Researcher: This site on a DUF309 domain-containing protein from a Xanthomonadales bacterium mixes greasy side chains with charges and exposed backbone. A 71-residue minibinder has to bury the former without leaving the polar groups unpartnered.

The target is: MDHEQLLKAFLGGQLEALDFGHREHVAVGWSLLESHSFDHAVHLFSIGARDLAERAGAGDKFHVTLTRALMHLIAADRLNAPANSCTEYLQSRPPVLKNALAALSPYYSHACLWSKESRSTWVPPDLGPLPARLFQQRMSKADIANHPD

The starting binder is: MKKKKEFREWVRKNEEKVKEVLIENGFSEKESEDMIEKVVKEEADENLFNILYLVLNLSLDDDEEFRKVRI

Here is the predicted structure of the unmutated complex.
Amino acid sequence: MDHEQLLKAFLGGQLEALDFGHREHVAVGWSLLESHSFDHAVHLFSIGARDLAERAGAGDKFHVTLTRALMHLIAADRLNAPANSCTEYLQSRPPVLKNALAALSPYYSHACLWSKESRSTWVPPDLGPLPARLFQQRMSKADIANHPD
Amino acid sequence: MKKKKEFREWVRKNEEKVKEVLIENGFSEKESEDMIEKVVKEEADENLFNILYLVLNLSLDDDEEFRKVRI
Repeated sequence: MDHEQLLKAFLGGQLEALDFGHREHVAVGWSLLESHSFDHAVHLFSIGARDLAERAGAGDKFHVTLTRALMHLIAADRLNAPANSCTEYLQSRPPVLKNALAALSPYYSHACLWSKESRSTWVPPDLGPLPARLFQQRMSKADIANHPD
Repeated sequence: MKKKKEFREWVRKNEEKVKEVLIENGFSEKESEDMIEKVVKEEADENLFNILYLVLNLSLDDDEEFRKVRI
């Protein structure tokens, strides 16, 4: 399934958990950032991923902080090393794909990331600011309502 | 449709691999063994189950057998 088809299936609620591993998460996240503001991309990603987990009978496994933090890393990659396509991005083996937890370790301590609070709500990084915050500088009124600040 | 039962059975069959992945991701050997035992015996609370699942899902994305038990 190409990444354009993957995104359409994701937004349409047509993916199954078996078809949506970490690589597909990263692909969808990148693709959403291609066509949406950061806050809208996080919103759509979070709604779709939570819905997929709920349909699989595992809705409680959705991790709010991890989800948004990974989107920050993908957004930073798009700024710092632009790619012409999702395929090109994934082929570069970005840190978020290669080892997502290692990629987050400069920003989140082990205890913070795996707290119950981090799973159920957005918890800001305890070790330092996530790099993609620069994408937040201009937002629509709707985007401001969804912004974590 | 995959379920938590199939995931737990996979963990039980692959305890050594799971322990290695947990250690590589910052859990002590004792913590790793405890997490695995509790999940396999259905004694883990929701948070502990989800931590184990997420670490494995992020680390074993390319593993064909793990892919079959994704939730």

Modeller: However plausible they seem, all structures and binding effects here are computed, not measured. Each design makes its swaps in the best binder so far, the current lead.

Researcher: In the binder's third helix, L54 rests on target H63 and W114, and L58 on target H22 and L101. What do L54A and L58A do to binding?

Modeller: They weaken predicted binding greatly, and no reliable pose emerges. Alanine probably leaves hollows where the leucines bury nonpolar surface, though the pair cannot show which matters more.

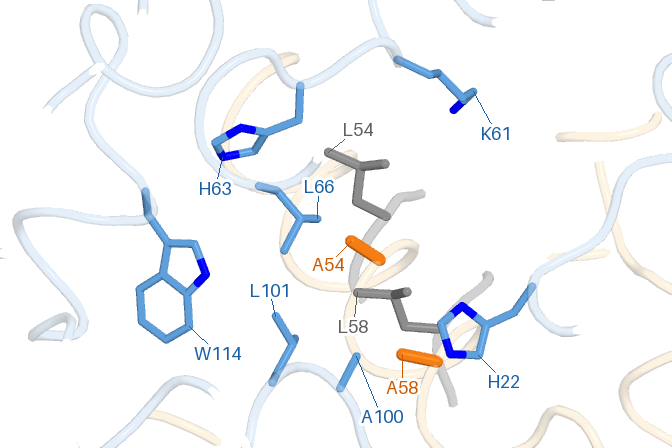
L54A and L58A near target H22, H63, L101 and W114, with old side chains gray, new ones orange and target residues blue. These views use one predicted model apiece and draw its polar contacts as dashes; a bond that most other predictions lack is treated as absent in the text.

Researcher: Loop residue G26 grazes target H110. R70, in the binder's tail, lies against target L18 and G21 and hydrogen-bonds to the L18 backbone. Would G26N with R70S be a step backward?

Modeller: Yes, predicted binding worsens. N26 bonds to target H110 through its own backbone, and binder R67 picks up the L18 backbone, but S70 holds nothing steadily. Serine may be too short to replace arginine.

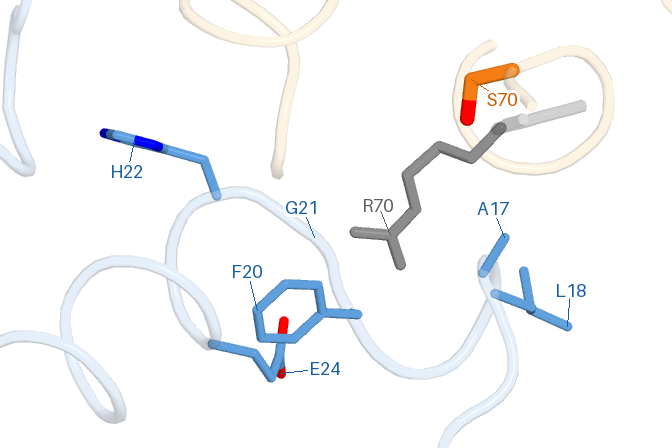
R70S near target L18, F20 and G21.

Researcher: Evaluate L58S with I71L against the current lead. L58 meets target H22 and L101, while terminal I71 leans on target A58 and K61.

Modeller: It is predicted to underperform badly, with no trustworthy placement. A small, polar serine probably suits that greasy spot poorly, although I71L may contribute.

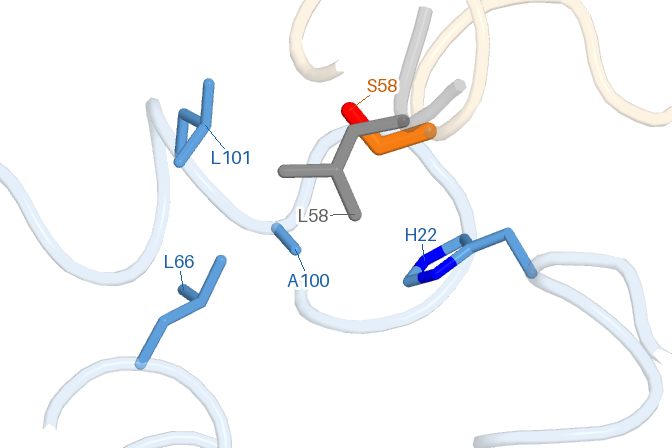
L58S near target H22, L66, A100 and L101.

Researcher: N25, in the first helix, sits against target L101; R67, in the fourth, brushes target L18. Quick check on N25S with R67K: gain, loss or wash?

Modeller: A predicted loss. S25 hardly reaches L101, K67 has no stable partner, and binder K4 loses its salt bridge to target D60. Thinner packing may outweigh the contacts gained with target H110 and R23.

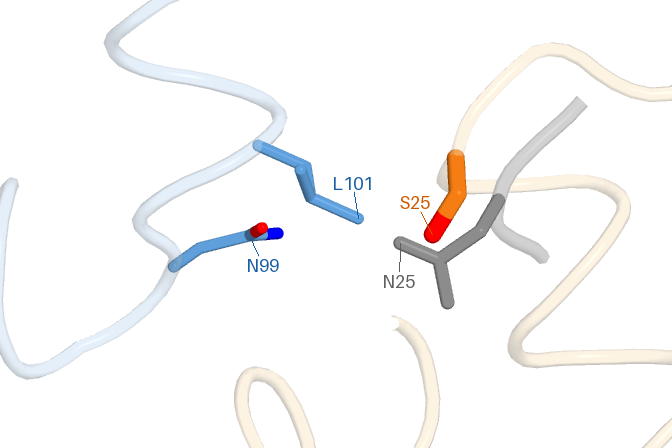
N25S near target N99 and L101.

Researcher: Suppose N25W and R70H replace the asparagine on target L101 and the arginine on target L18 and G21. Is that an upgrade?

Modeller: No, a large predicted downgrade. Without a dependable pose, the cause is uncertain: tryptophan may crowd L101, or histidine may lack arginine's reach.

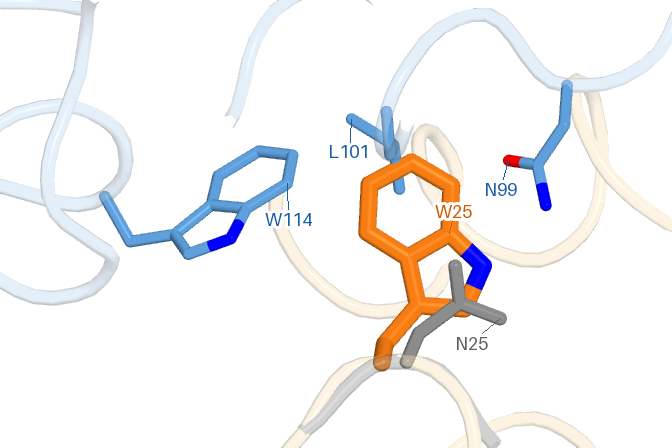
N25W, laid onto the earlier design's pose, near target N99, L101 and W114.

Researcher: V55, in the third helix, touches target L101 and W114, while R67 only skims target L18. What do V55A and R67Y do?

Modeller: They sharply weaken predicted binding, leaving no credible arrangement. Trimming valine plausibly opens a gap between those hydrophobic side chains, but the tyrosine could also be responsible.

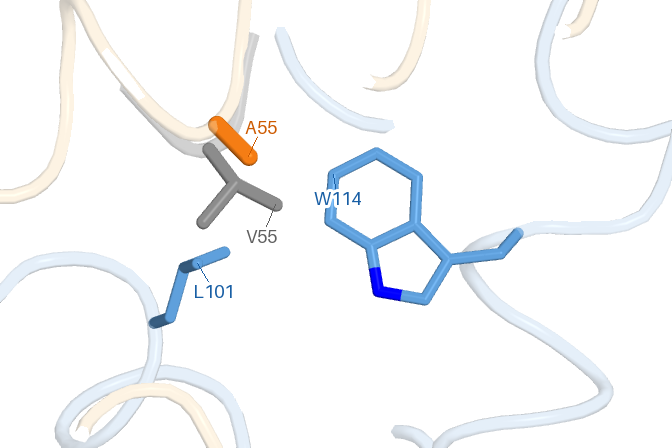
V55A, laid onto the earlier design's pose, near target L101 and W114.

Researcher: I51 lies on target W114, one helical turn from V55, which meets W114 and L101. Would I51L with V55I be a step backward?

Modeller: Yes, a long one in the predictions, and the binder finds no convincing pose. Both swaps preserve hydrophobicity, so shape may matter: leucine moves the branch point, and isoleucine adds a carbon.

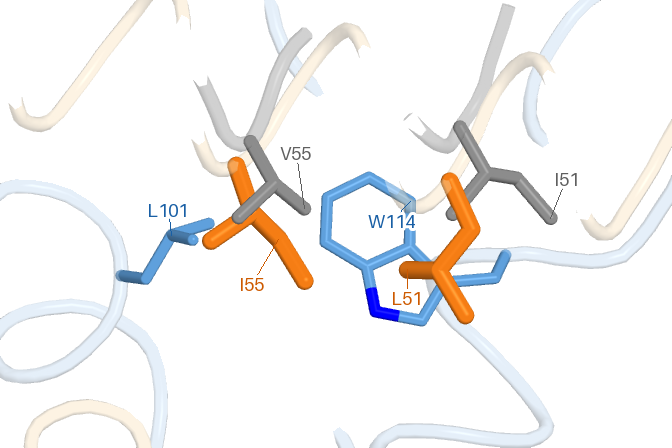
I51L and V55I near target L101 and W114.

Researcher: How does K4H with I51T compare with the current lead? K4, in the first helix, forms a salt bridge with target D60, and I51 contacts target W114.

Modeller: It probably outperforms it, and becomes the current lead. H4 hydrogen-bonds to target K61. T51 stays on W114 and bonds to target R119, while binder N47 and N50 gain hydrogen bonds too. Threonine keeps isoleucine's branching and adds a hydroxyl, which may suit this polar border, though the swaps share the credit.

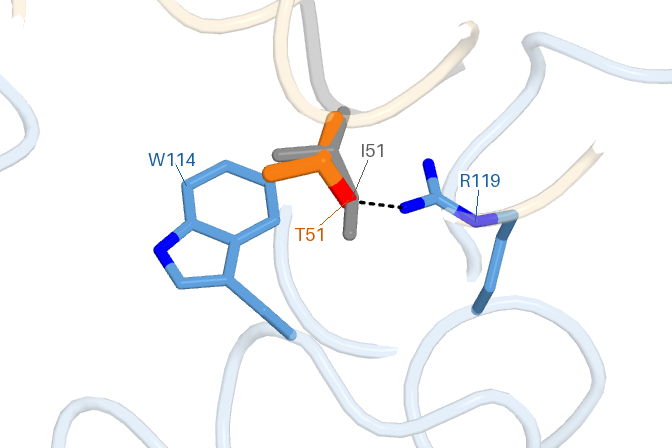
I51T near target W114 and R119.

Researcher: Loop residue F27 rests on target H110, and R70 bonds to the target's L18 backbone. F27M with R70N: gain, loss or wash?

Modeller: A computed loss. M27 barely reaches H110, and N70 only grazes L18. Losing the flat ring, the long hydrogen-bond donor or both could explain it.

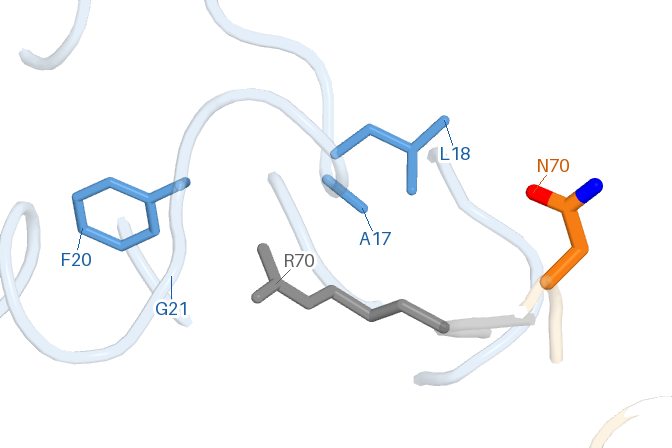
R70N near target A17, L18, F20 and G21.

Researcher: H4 bonds to target K61. N50, in the third helix, bonds to target D60 and K61 and lies along that lysine. Would H4K with N50E be an upgrade?

Modeller: No, more of a predicted wash, so the current lead stays. K4 bonds to the target's A58 backbone, E50 lies against target K61 and R119, and binder D45 forms a salt bridge with target K116. These contacts may simply offset the lost hydrogen bonds.

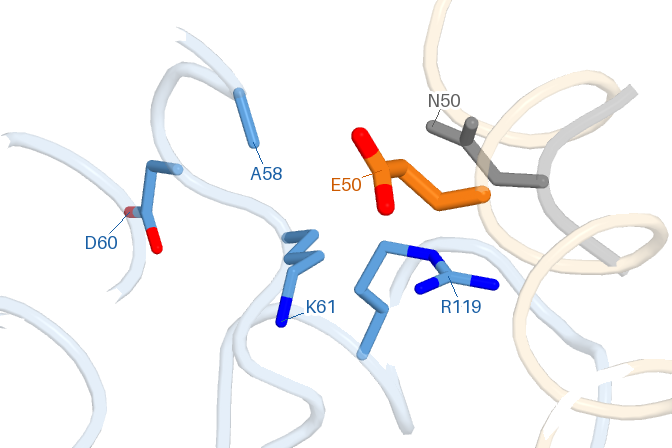
N50E near target A58, D60, K61 and R119.

Researcher: What do N50W and E64P do? N50 has those bonds to target D60 and K61, while E64, in the fourth helix, has no lasting target contact.

Modeller: They strengthen predicted binding greatly, and this design becomes the current lead. W50 spreads over target A58, D60 and K61, and binder F27 now reaches target W114, though the H4 and T51 hydrogen bonds disappear. The broad ring probably buries more of that target loop. P64 still makes no steady contact, but might help by stiffening the binder.

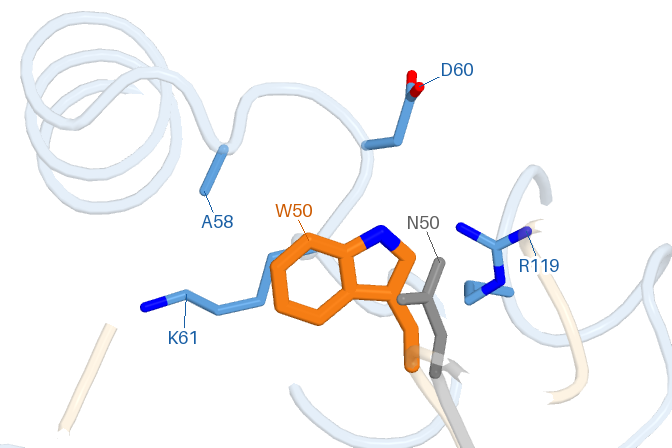
N50W near target A58, D60, K61 and R119.

Researcher: L54 sits on target H63 and W114, and the I71 backbone now bonds to target K61. Would L54A with I71G be a step backward?

Modeller: Yes, predicted binding worsens greatly. A54 keeps W114 but loses H63, and G71 merely brushes target A17 and L18. An underfilled interface and a looser tail are both plausible causes.

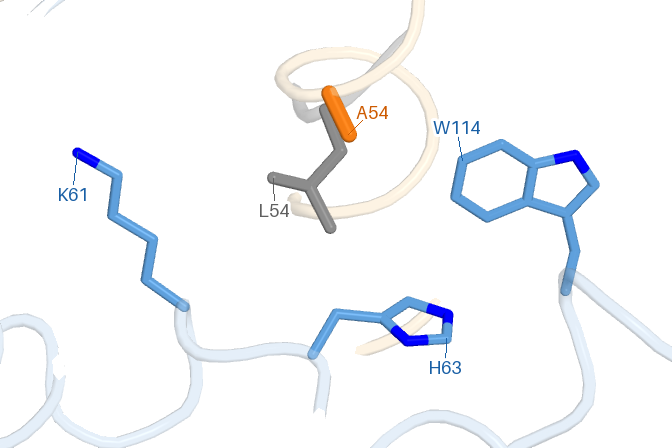
L54A near target K61, H63 and W114.

Researcher: Evaluate T51Y with L58Y against the current lead. T51 touches target W114, and L58 touches target H22 and L101.

Modeller: It is predicted to fall far short. Yet Y51 bonds to target H110 and meets L113 and W114, while Y58 adds target L66 and A100. Binder N25 loses target L101, and N47 its bond to the W114 backbone. The rings may displace their neighbours, but the contacts alone don't explain so large a drop.

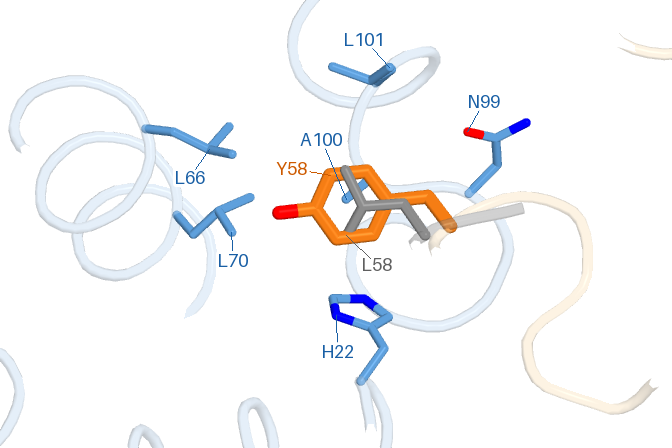
L58Y near target H22, L66, A100 and L101.

Researcher: Y53, in the third helix, leans on target K61. R70 covers target A17, L18 and G21 and bonds to the L18 backbone. Y53F with R70V: gain, loss or wash?

Modeller: A predicted loss, despite a new salt bridge from binder R67 to target E24. F53 still meets K61, whereas V70 only skims target A17, L18 and F20. That points toward valine, whose side chain cannot hydrogen-bond.

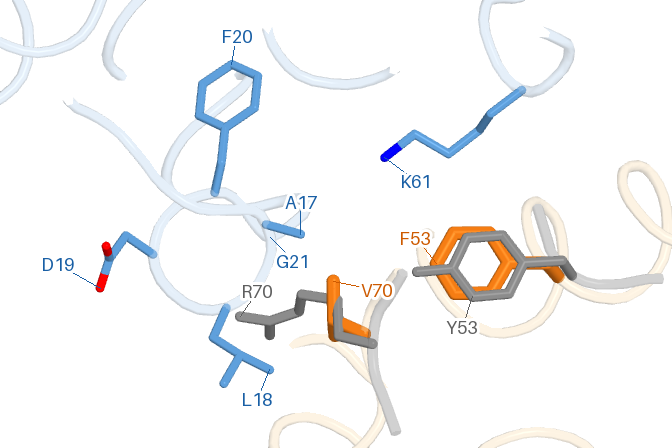
Y53F and R70V near target A17, L18, F20 and K61.

Researcher: E46, in the third helix, presses against the like-charged target D60, and Y53 against target K61. Suppose we make E46Q and Y53A. An upgrade?

Modeller: No, predicted binding holds steady, and the current lead stands. Q46 hardly touches D60 and A53 has no stable contact, but binder L54 reaches K61 and T51 regains its bond to target R119. Relieved repulsion may balance lost packing, or neither position may matter much.

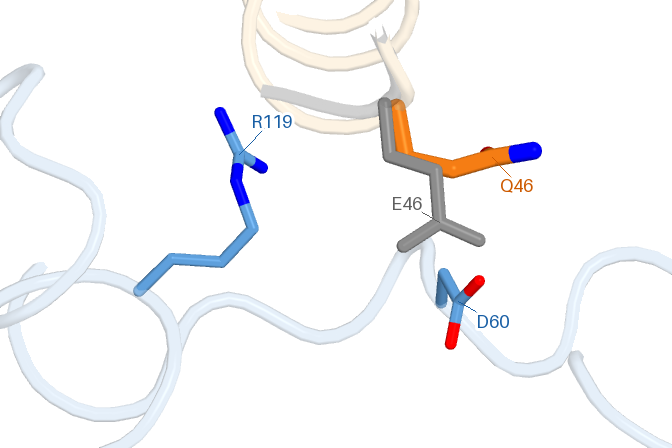
E46Q near target D60 and R119.

Researcher: W50 covers target A58, D60 and K61, and R70 holds the target stretch around L18. What do W50E and R70Y do?

Modeller: They weaken predicted binding greatly. E50 keeps only K61, and Y70 brushes target A17 and F20 through H22 without the backbone bond. Glutamate looked tolerable in place of asparagine, but here it probably forfeits tryptophan's coverage. The tyrosine may add to the cost.

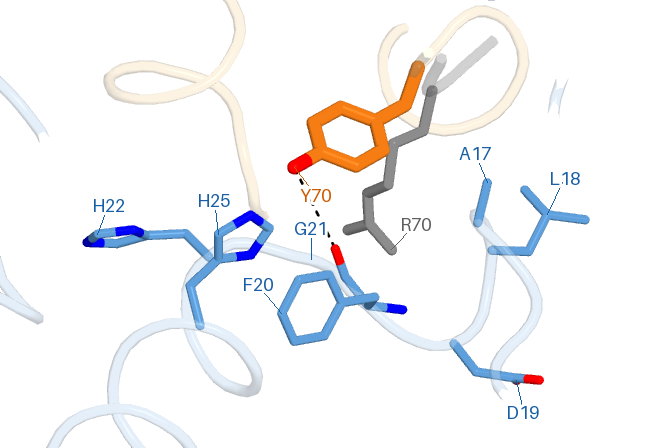
R70Y near target A17, L18, F20, G21 and H22.

Researcher: Which design is best overall, and what does this target want?

Modeller: The best carries K4H, N50W, I51T and E64P, with a confidently modelled interface and predicted binding far better than the start.

Its sequence is: MKKHKEFREWVRKNEEKVKEVLIENGFSEKESEDMIEKVVKEEADENLFWTLYLVLNLSLDDDPEFRKVRI

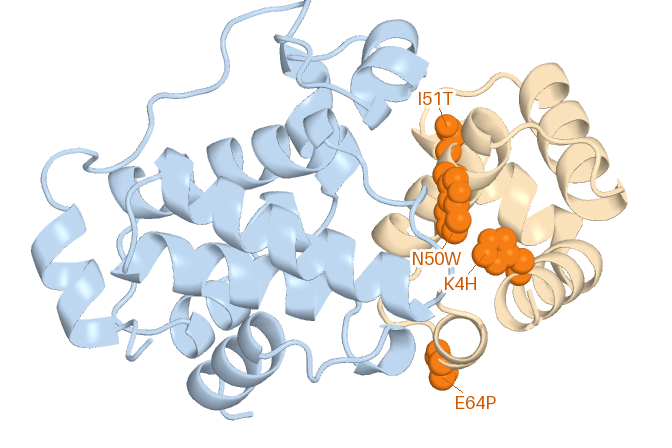
The whole final complex, with the target pale blue, the binder pale orange and side chains that differ from the start as orange spheres.

Modeller: Because the swaps come in pairs, preferences at single positions remain inferences. The predictions favor a closely fitted third helix, with leucines at binder positions 54 and 58 and valine at 55 against target H22, H63, L101 and W114. Beside them, they favor a small, branched threonine at 51 and a broad tryptophan at 50 over the target's A58 to K61 loop.

Toward the edges, they favor keeping binder N25 on target L101, aromatic F27 on target H110 and W114, and the long R70 reaching the target's L18 backbone. Binder positions 4, 46 and 53 look more forgiving. They argue against shrinking or enlarging the hydrophobic core, replacing R70, or assuming that extra contacts mean a better fit.